# Fitting a helical minibinder to a TIGR03086 family protein

The surface covered by the binder was a largely hydrophobic stretch of helices, edged by loops and charged side chains, on a TIGR03086 family metal-binding protein from Sphaerisporangium aureirubrum. The 64-residue binder laid its second helix along this surface, with the first and third helices touching the margins.

Target sequence: TVTSLRPVWREVLAASYRALESSVAGVRDGQWDNGTPCSEWTVTQVVQHAAGDQLGYAMMLGVGSGPAYDPFSPSGVVDGTAAELVKDAVERAAAAWAAVSDDTETVATPLPHGDLPTSVAAVMCALDAAVHAWDIAIATGRPSPLDDELAGHLLTAARGIVEPLRQWGAYAPVVEA

Starting binder: MFRYYKRLMKKAEGRSENEQALYSLLGFLMESLWRLEKNAGYTEEEIEEIIEEQIEEAEEWINS

Predicted starting complex, target first:
């Protein structure tokens, strides 16, 4: 279940960020416009989406002002380089998560639910980074950036998070009658 | 691909804000699951079956 990741969520996040930066670093000139497993998006657009989501998580945790664009409408044109964009996003998000104490039970998130249990939010954030690291690697002809340990943790989380959604739905605020 | 996300967000149209939020999270999770199962070596047909079962299960409790 996702709760089984509570003691390791910092390691999962860090590994997911390394995977994302590694995949972006592997993109060669001429590959930025390649199609990706996100069939509507090029490599550049996937980087913009992933970086934007991480900037959103960082902002909700108190670092930075979020993405200057809608991460679901990536333009495909970066002011600077895609590598610089993702490096900045990962640095801000990693710093934001590092400041979260082990005692913190819930955190604000950019997700529609708002606040979520810390380990749930962290795992959702890690999934975002890791799965788009995978998209970029596949799109550029590189091996998966997800080693067996990281992939195993992420699969466990992804398969098991449906039950927390059901439990969270049972406790969602009731709009008055 | 965002095909599961788009499909689930379309199903969420007209529902309450809480239900739309749940469908949004489900969509993100199914997109994540597709990639992770593909990474694990499953065929696209196998993955589609896995994802359809997860969506059906989640919808039963969302709509219950």
């Amino acid at each position: 279940t996702v709760t089984s990741l509570r003691p390791v969520w910092r390691e999962v996040l860090a590994a997911s960020y390394r995977a994302l930066e590694s995949s972006v670093a592997g993109v060669r000139d001429g590959q930025w416009d390649n199609g990706t497993p996100c069939s509507e998006w090029t490599v550049t657009q996937v980087v913009q989406h992933a970086a934007g989501d991480q900037l959103g998580y960082a902002m909700m945790l108190g670092v930075g002002s979020g993405p200057a664009y809608d991460p679901f409408s990536p333009s495909g044109v970066v002011d600077g380089t895609a590598a610089e964009l993702v490096k900045d996003a990962v640095e801000r998000a990693a710093a934001a998560w590092a400041a979260v104490s082990d005692d913190t039970e819930t955190v604000a998130t950019p997700l529609p639910h708002g606040d979520l249990p810390t380990s749930v939010a962290a795992v959702m954030c890690a999934l975002d980074a890791a799965v788009h690291a995978w998209d970029i690697a596949i799109a550029t002809g590189r091996p998966s950036p997800l080693d067996d340990e990281l992939a195993g943790h992420l699969l466990t989380a992804a398969r098991g998070i449906v039950e927390p959604l059901r439990q969270w739905g049972a406790y969602a605020p009731v709009v008055e009658a | 691909m965002f095909r599961y996300y788009k499909r689930l967000m379309k199903k969420a149209e007209g529902r309450s804000e809480n239900e739309q939020a749940l469908y949004s999270l489900l969509g993100f999770l199914m997109e994540s699951l597709w990639r992770l199962e593909k990474n694990a070596g499953y065929t696209e047909e196998e993955i589609e079956e896995i994802i359809e079962e997860q969506i059906e299960e989640a919808e039963e409790w969302i709509n219950s």

All structures and outcomes were computed, so the effects on binding are plausible estimates rather than measurements. Each round made several replacements in the current lead, the best binder up to that point, and compared the variant with it.

## Round 1

Methionine in place of Leu22, glutamate in place of Leu25 and lysine in place of Asn39 were predicted to impair binding severely. No reliable complex emerged. Both leucines had rested on target Leu165, with Leu25 also meeting target Leu111 and His113, while Asn39 had hydrogen-bonded to target Trp134 and Ser144. Burying a charge at position 25 was one plausible cost.

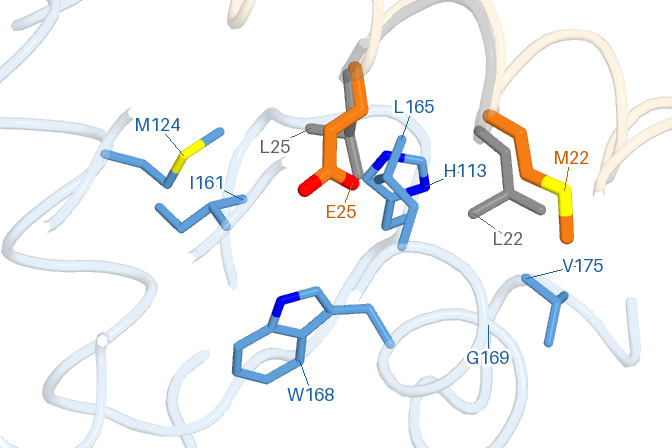
Glutamate at 25 and methionine at 22 near target His113, Met124 and Leu165, with old side chains gray, new ones orange and target residues blue. Dashes in these pictures mark polar contacts in a single prediction; the discussion ignores those that don't recur across predictions.

## Round 2

Valine in place of Ala21, with arginines in place of Lys38 and Gln54, left predicted binding essentially unchanged. Valine still lay against target Pro112 and His113, and Arg38 against target Trp134, suggesting some tolerance at both sites. Arg54 brought a like charge near target Arg159 without an evident net penalty.

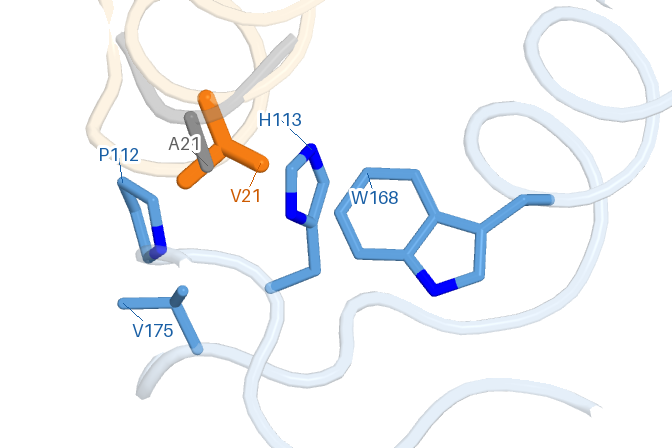
Valine in place of Ala21, near target Pro112 and His113.

## Round 3

Alanine in place of Ser32 and leucine in place of Gln54 were predicted to impair binding. Alanine, like serine, only grazed target Leu127 and Val131, and leucine gave up the glutamine's faint contact with target Arg159 and Val162. Such small differences did not explain the result.

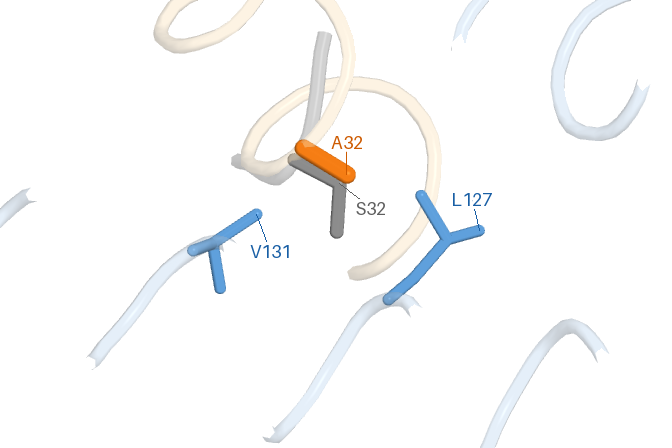
Alanine in place of Ser32, near target Leu127 and Val131.

## Round 4

Histidine in place of Asn39, leucine in place of Gln54 and glutamine in place of Trp61 had little predicted effect on binding. Histidine kept the hydrogen bond to target Ser144 and exchanged the one to Trp134 for one to Asp148. Where the tryptophan had leaned on target Arg166, glutamine hydrogen-bonded to the backbone of Glu163, Leu165 and Arg166. Leu54 made no lasting contact, and the starting design remained the current lead.

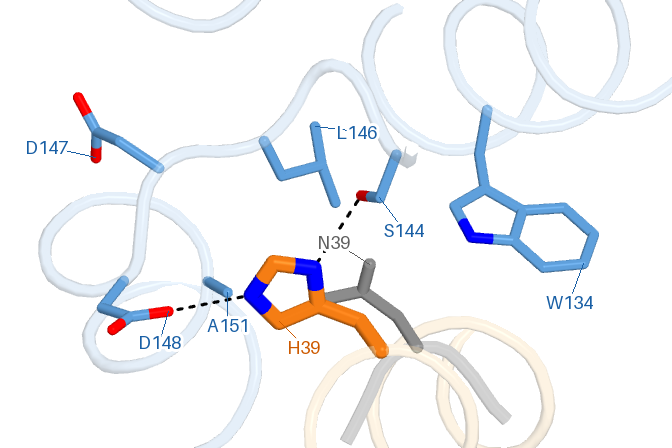
Histidine in place of Asn39, among target Trp134, Ser144 and Asp148.

## Round 5

Valine in place of Met1, isoleucine in place of Leu36 and tyrosine in place of Asn39 were predicted to impair binding greatly. The variant had no dependable pose. Met1 had only brushed the target, but Leu36 had nestled against target Leu154 and Leu155. Isoleucine branches closer to the backbone and may have fitted poorly there, or tyrosine may have been too long for the asparagine's site.

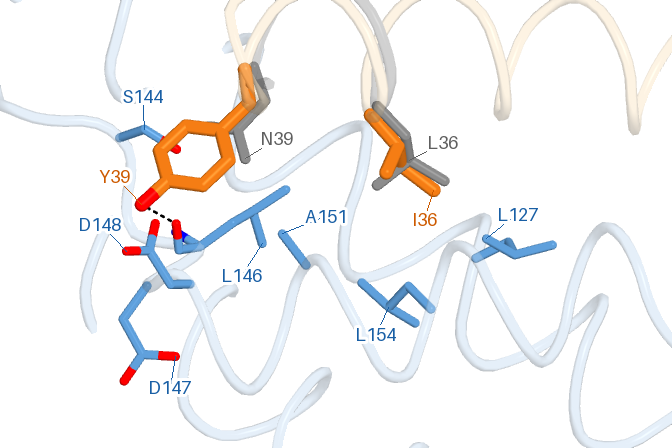
Tyrosine at 39 and isoleucine at 36, near target Ser144, Leu146 and Leu154.

## Round 6

With glutamine in place of Leu25 and proline in place of Leu36, the design was predicted to bind far less well. It could not be placed on the target with confidence. Glutamine put a polar amide where leucine had met target Leu111 and Leu165. Proline, which lacks a backbone amide hydrogen, may also have distorted the main binding helix.

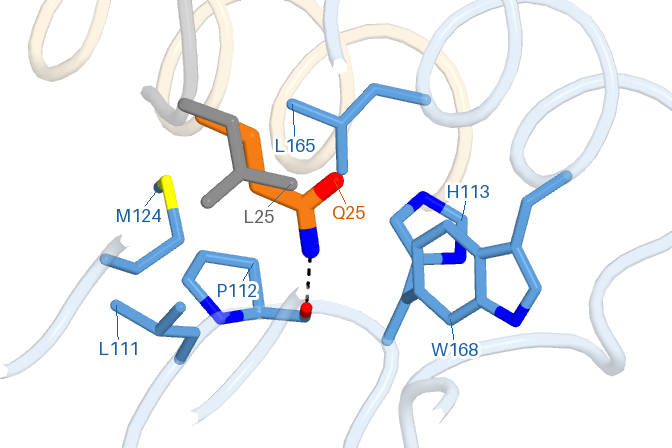
Glutamine in place of Leu25, near target Leu111, His113 and Leu165.

## Round 7

Glutamine in place of Lys6, tryptophan in place of Arg35 and arginine in place of Glu37 were predicted to impair binding sharply. No trustworthy pose was found. The original residues had formed salt bridges with target Glu40, Asp135 and Arg159, respectively. Neutralizing the first two charges and reversing the third presumably spoiled this complementarity, although the individual costs could not be separated.

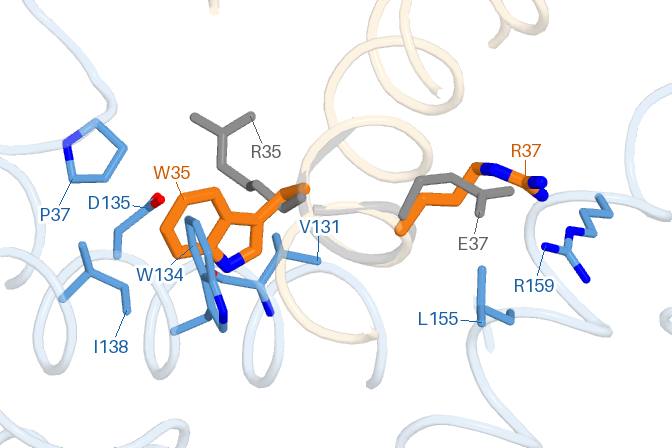
Tryptophan at 35 and arginine at 37 near target Asp135 and Arg159, with the variant laid onto the earlier design's pose.

## Round 8

Glycine in place of Leu26, tyrosine in place of Leu29 and arginine in place of Glu37 were predicted to impair binding markedly. The binder shifted, and tyrosine met target Ala158 and Val162 instead of the leucine's partners, Met124 and Ile161. Glycine, a poor helix former, lost a light contact with target Val162 and Leu165. Arg37 faced target Arg159, probably turning an attraction into a repulsion.

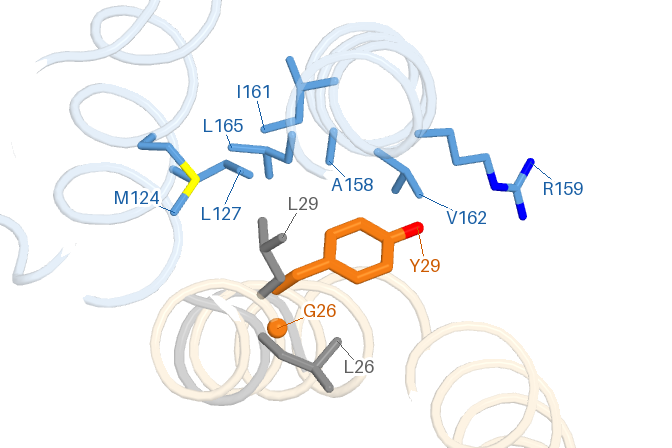
Tyrosine at 29 and glycine at 26, near target Met124, Ile161 and Val162.

## Round 9

Glutamate in place of Asn18 and glutamine in place of Trp61 were predicted to improve binding. Asn18 had scarcely reached the target, whereas the longer, charged glutamate formed a salt bridge with target Arg166 and lay against Gly169 and Ala172. Gln61 again hydrogen-bonded to the target backbone at Glu163, Leu165 and Arg166, and also touched Pro164. Because it had brought no net gain in the combination of round 4, Glu18 or the pairing may have mattered. Both replacements were carried forward in the new lead.

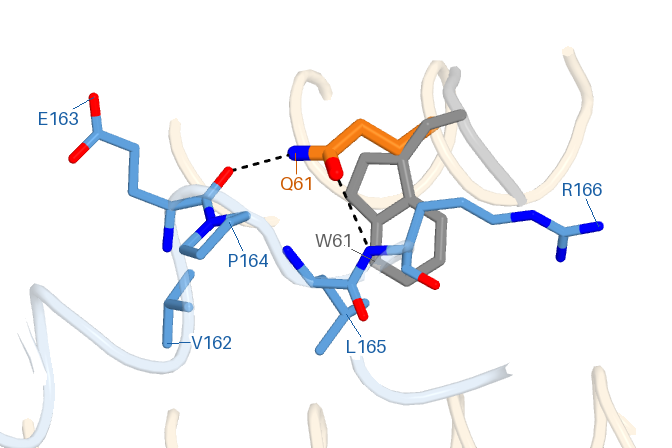
Glutamine in place of Trp61, beside target Glu163, Pro164, Leu165 and Arg166.

## Round 10

Valine in place of Met1, aspartate in place of Glu18 and valine in place of Ser32 were predicted to impair binding heavily. Aspartate kept the charge but lost the salt bridge to target Arg166, probably because it is shorter, and Gln61 lost its hydrogen bond to that arginine's backbone. Val32 made closer contact with target Leu127 and Val131, yet this did not rescue the variant. Position 1 remained peripheral.

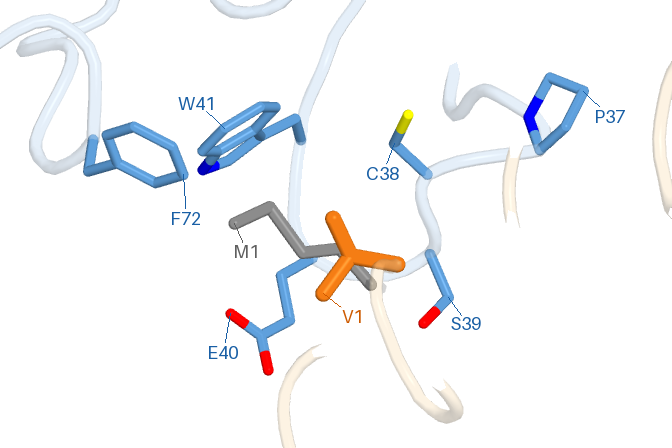
Valine in place of Met1, near target Pro37, Cys38 and Ser39.

## Round 11

Lysine in place of Glu17, serine in place of Ala21 and histidine in place of Asn39 were predicted to impair binding. Lysine lost the glutamate's contact with target Val175, while histidine hydrogen-bonded to target Ser144 and Asp148. Serine stayed against target Pro112 and His113, where its hydroxyl may have been less suitable than the nonpolar alanine or valine.

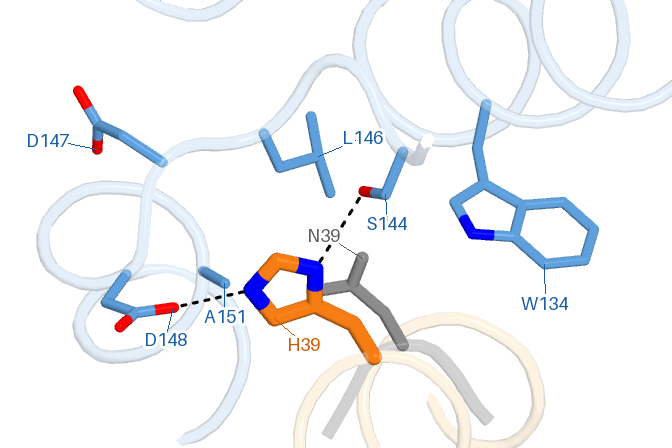
Histidine in place of Asn39, near target Ser144, Leu146 and Asp148.

## Round 12

Glutamine in place of Phe28 and histidine in place of Asn39 were predicted to leave binding much as it was. The phenyl ring had covered target Met124, Leu127 and Asp128, whereas glutamine touched only Met124, and binder Ser32 now met Leu127. Histidine added a hydrogen bond to the backbone of target Leu146. Either the ring was dispensable or these gains offset its loss.

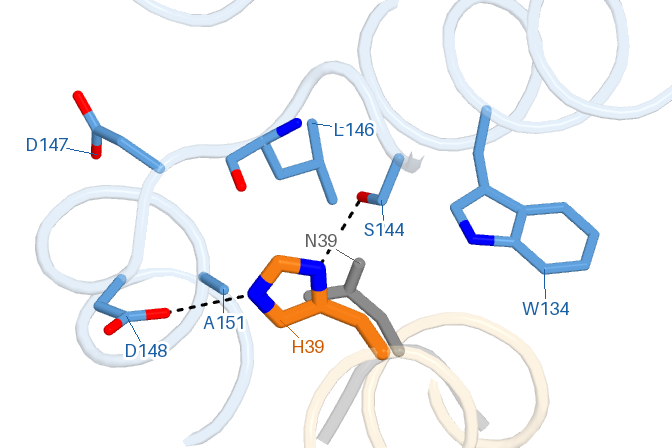
Histidine in place of Asn39, beside target Ser144, Leu146 and Ala151.

## Round 13

Asparagine in place of Phe2, arginine in place of Leu25 and lysine in place of Leu26 were predicted to impair binding. The binder moved on the surface. Asn2 hydrogen-bonded to target Ser39 but lost the ring's contact with Trp41. Arg25 bonded to the backbone of target His113 but left Leu165 and Trp168, and Lys26 also lost contact with target Leu165. The new hydrogen bonds apparently could not repay the lost hydrophobic packing.

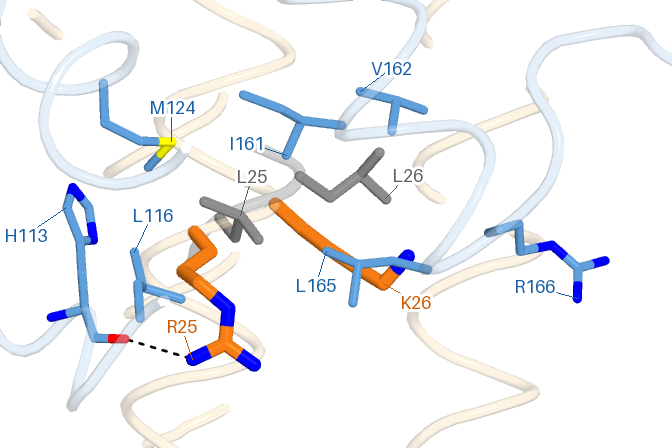
Arginine at 25 and lysine at 26, near target His113, Met124 and Leu165.

## Round 14

Serine in place of Leu8, glutamine in place of Phe28 and isoleucine in place of Leu33 were predicted to improve binding. Leu33 had rested on target Ala158, and isoleucine extended this contact to Leu155 and Arg159. Binder Glu37 also regained contact with target Leu155. Position 8 stayed clear of the target, and Gln28 behaved as in round 12. The broader fit of Ile33 was therefore a plausible, though unisolated, source of the gain. This variant became the current lead, with all three replacements.

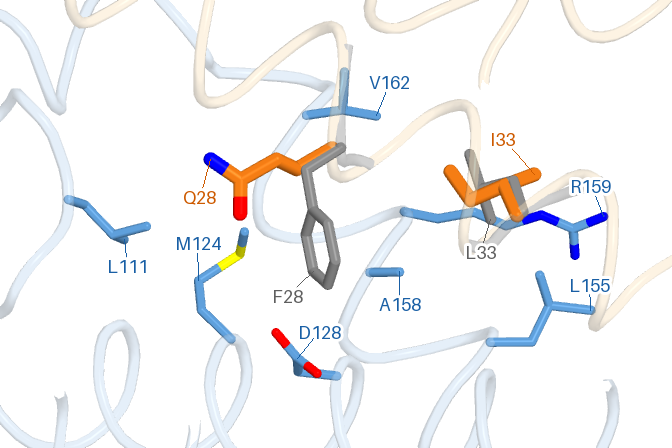
Isoleucine at 33 and glutamine at 28, near target Met124, Leu155, Ala158 and Arg159.

## Round 15

Lysine in place of Glu17, alanine in place of Ser32 and histidine in place of Asn39 made no appreciable difference to predicted binding. Lysine formed a salt bridge with target Glu176, alanine preserved the contact with target Leu127, and histidine again traded target Trp134 for Asp148. These interactions brought no net gain, so the current lead stood.

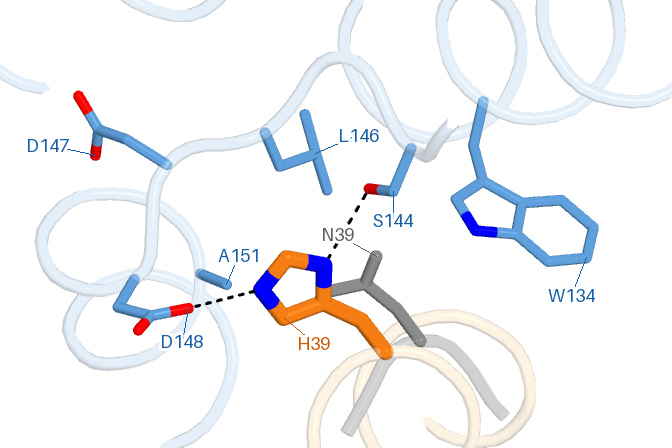
Histidine in place of Asn39, near target Trp134, Ser144 and Asp148.

## What the target wanted

The best design came from round 14 and differed from the start by Ser8, Glu18, Gln28, Ile33 and Gln61. It had a confidently modelled interface and was predicted to bind far better than the starting binder.

Final binder: MFRYYKRSMKKAEGRSEEEQALYSLLGQLMESIWRLEKNAGYTEEEIEEIIEEQIEEAEEQINS

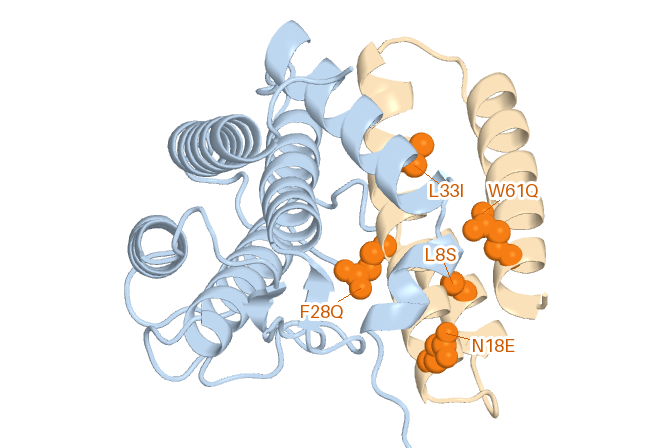
The final complex, with the target pale blue, the binder pale orange and side chains that differ from the start as orange spheres.

The predictions favored an aliphatic stripe along the binder's second helix. Leucines at 22, 25, 26 and 29 covered the target patch around Met124, Val162, Leu165 and Trp168, while Ile33 and Leu36 continued it toward target Leu155. Small nonpolar residues suited position 21, and position 28 did not need a ring. Outside this helix, Phe2 lay against target Trp41.

Around the stripe, the predictions favored matched charges: binder Lys6, Arg35 and Glu37 opposite target Glu40, Asp135 and Arg159. Position 39 accommodated asparagine or histidine, both able to hydrogen-bond to target Ser144. Glutamine at 61 engaged the target backbone around Leu165, and glutamate appeared preferable to aspartate at 18, although its salt bridge was absent from the final model.

The changes to avoid, each judged only in combination, were polar or charged residues at 25, proline or glycine in the binding helix, tyrosine at 29, lysine or tyrosine at 39, and a positive charge at 37.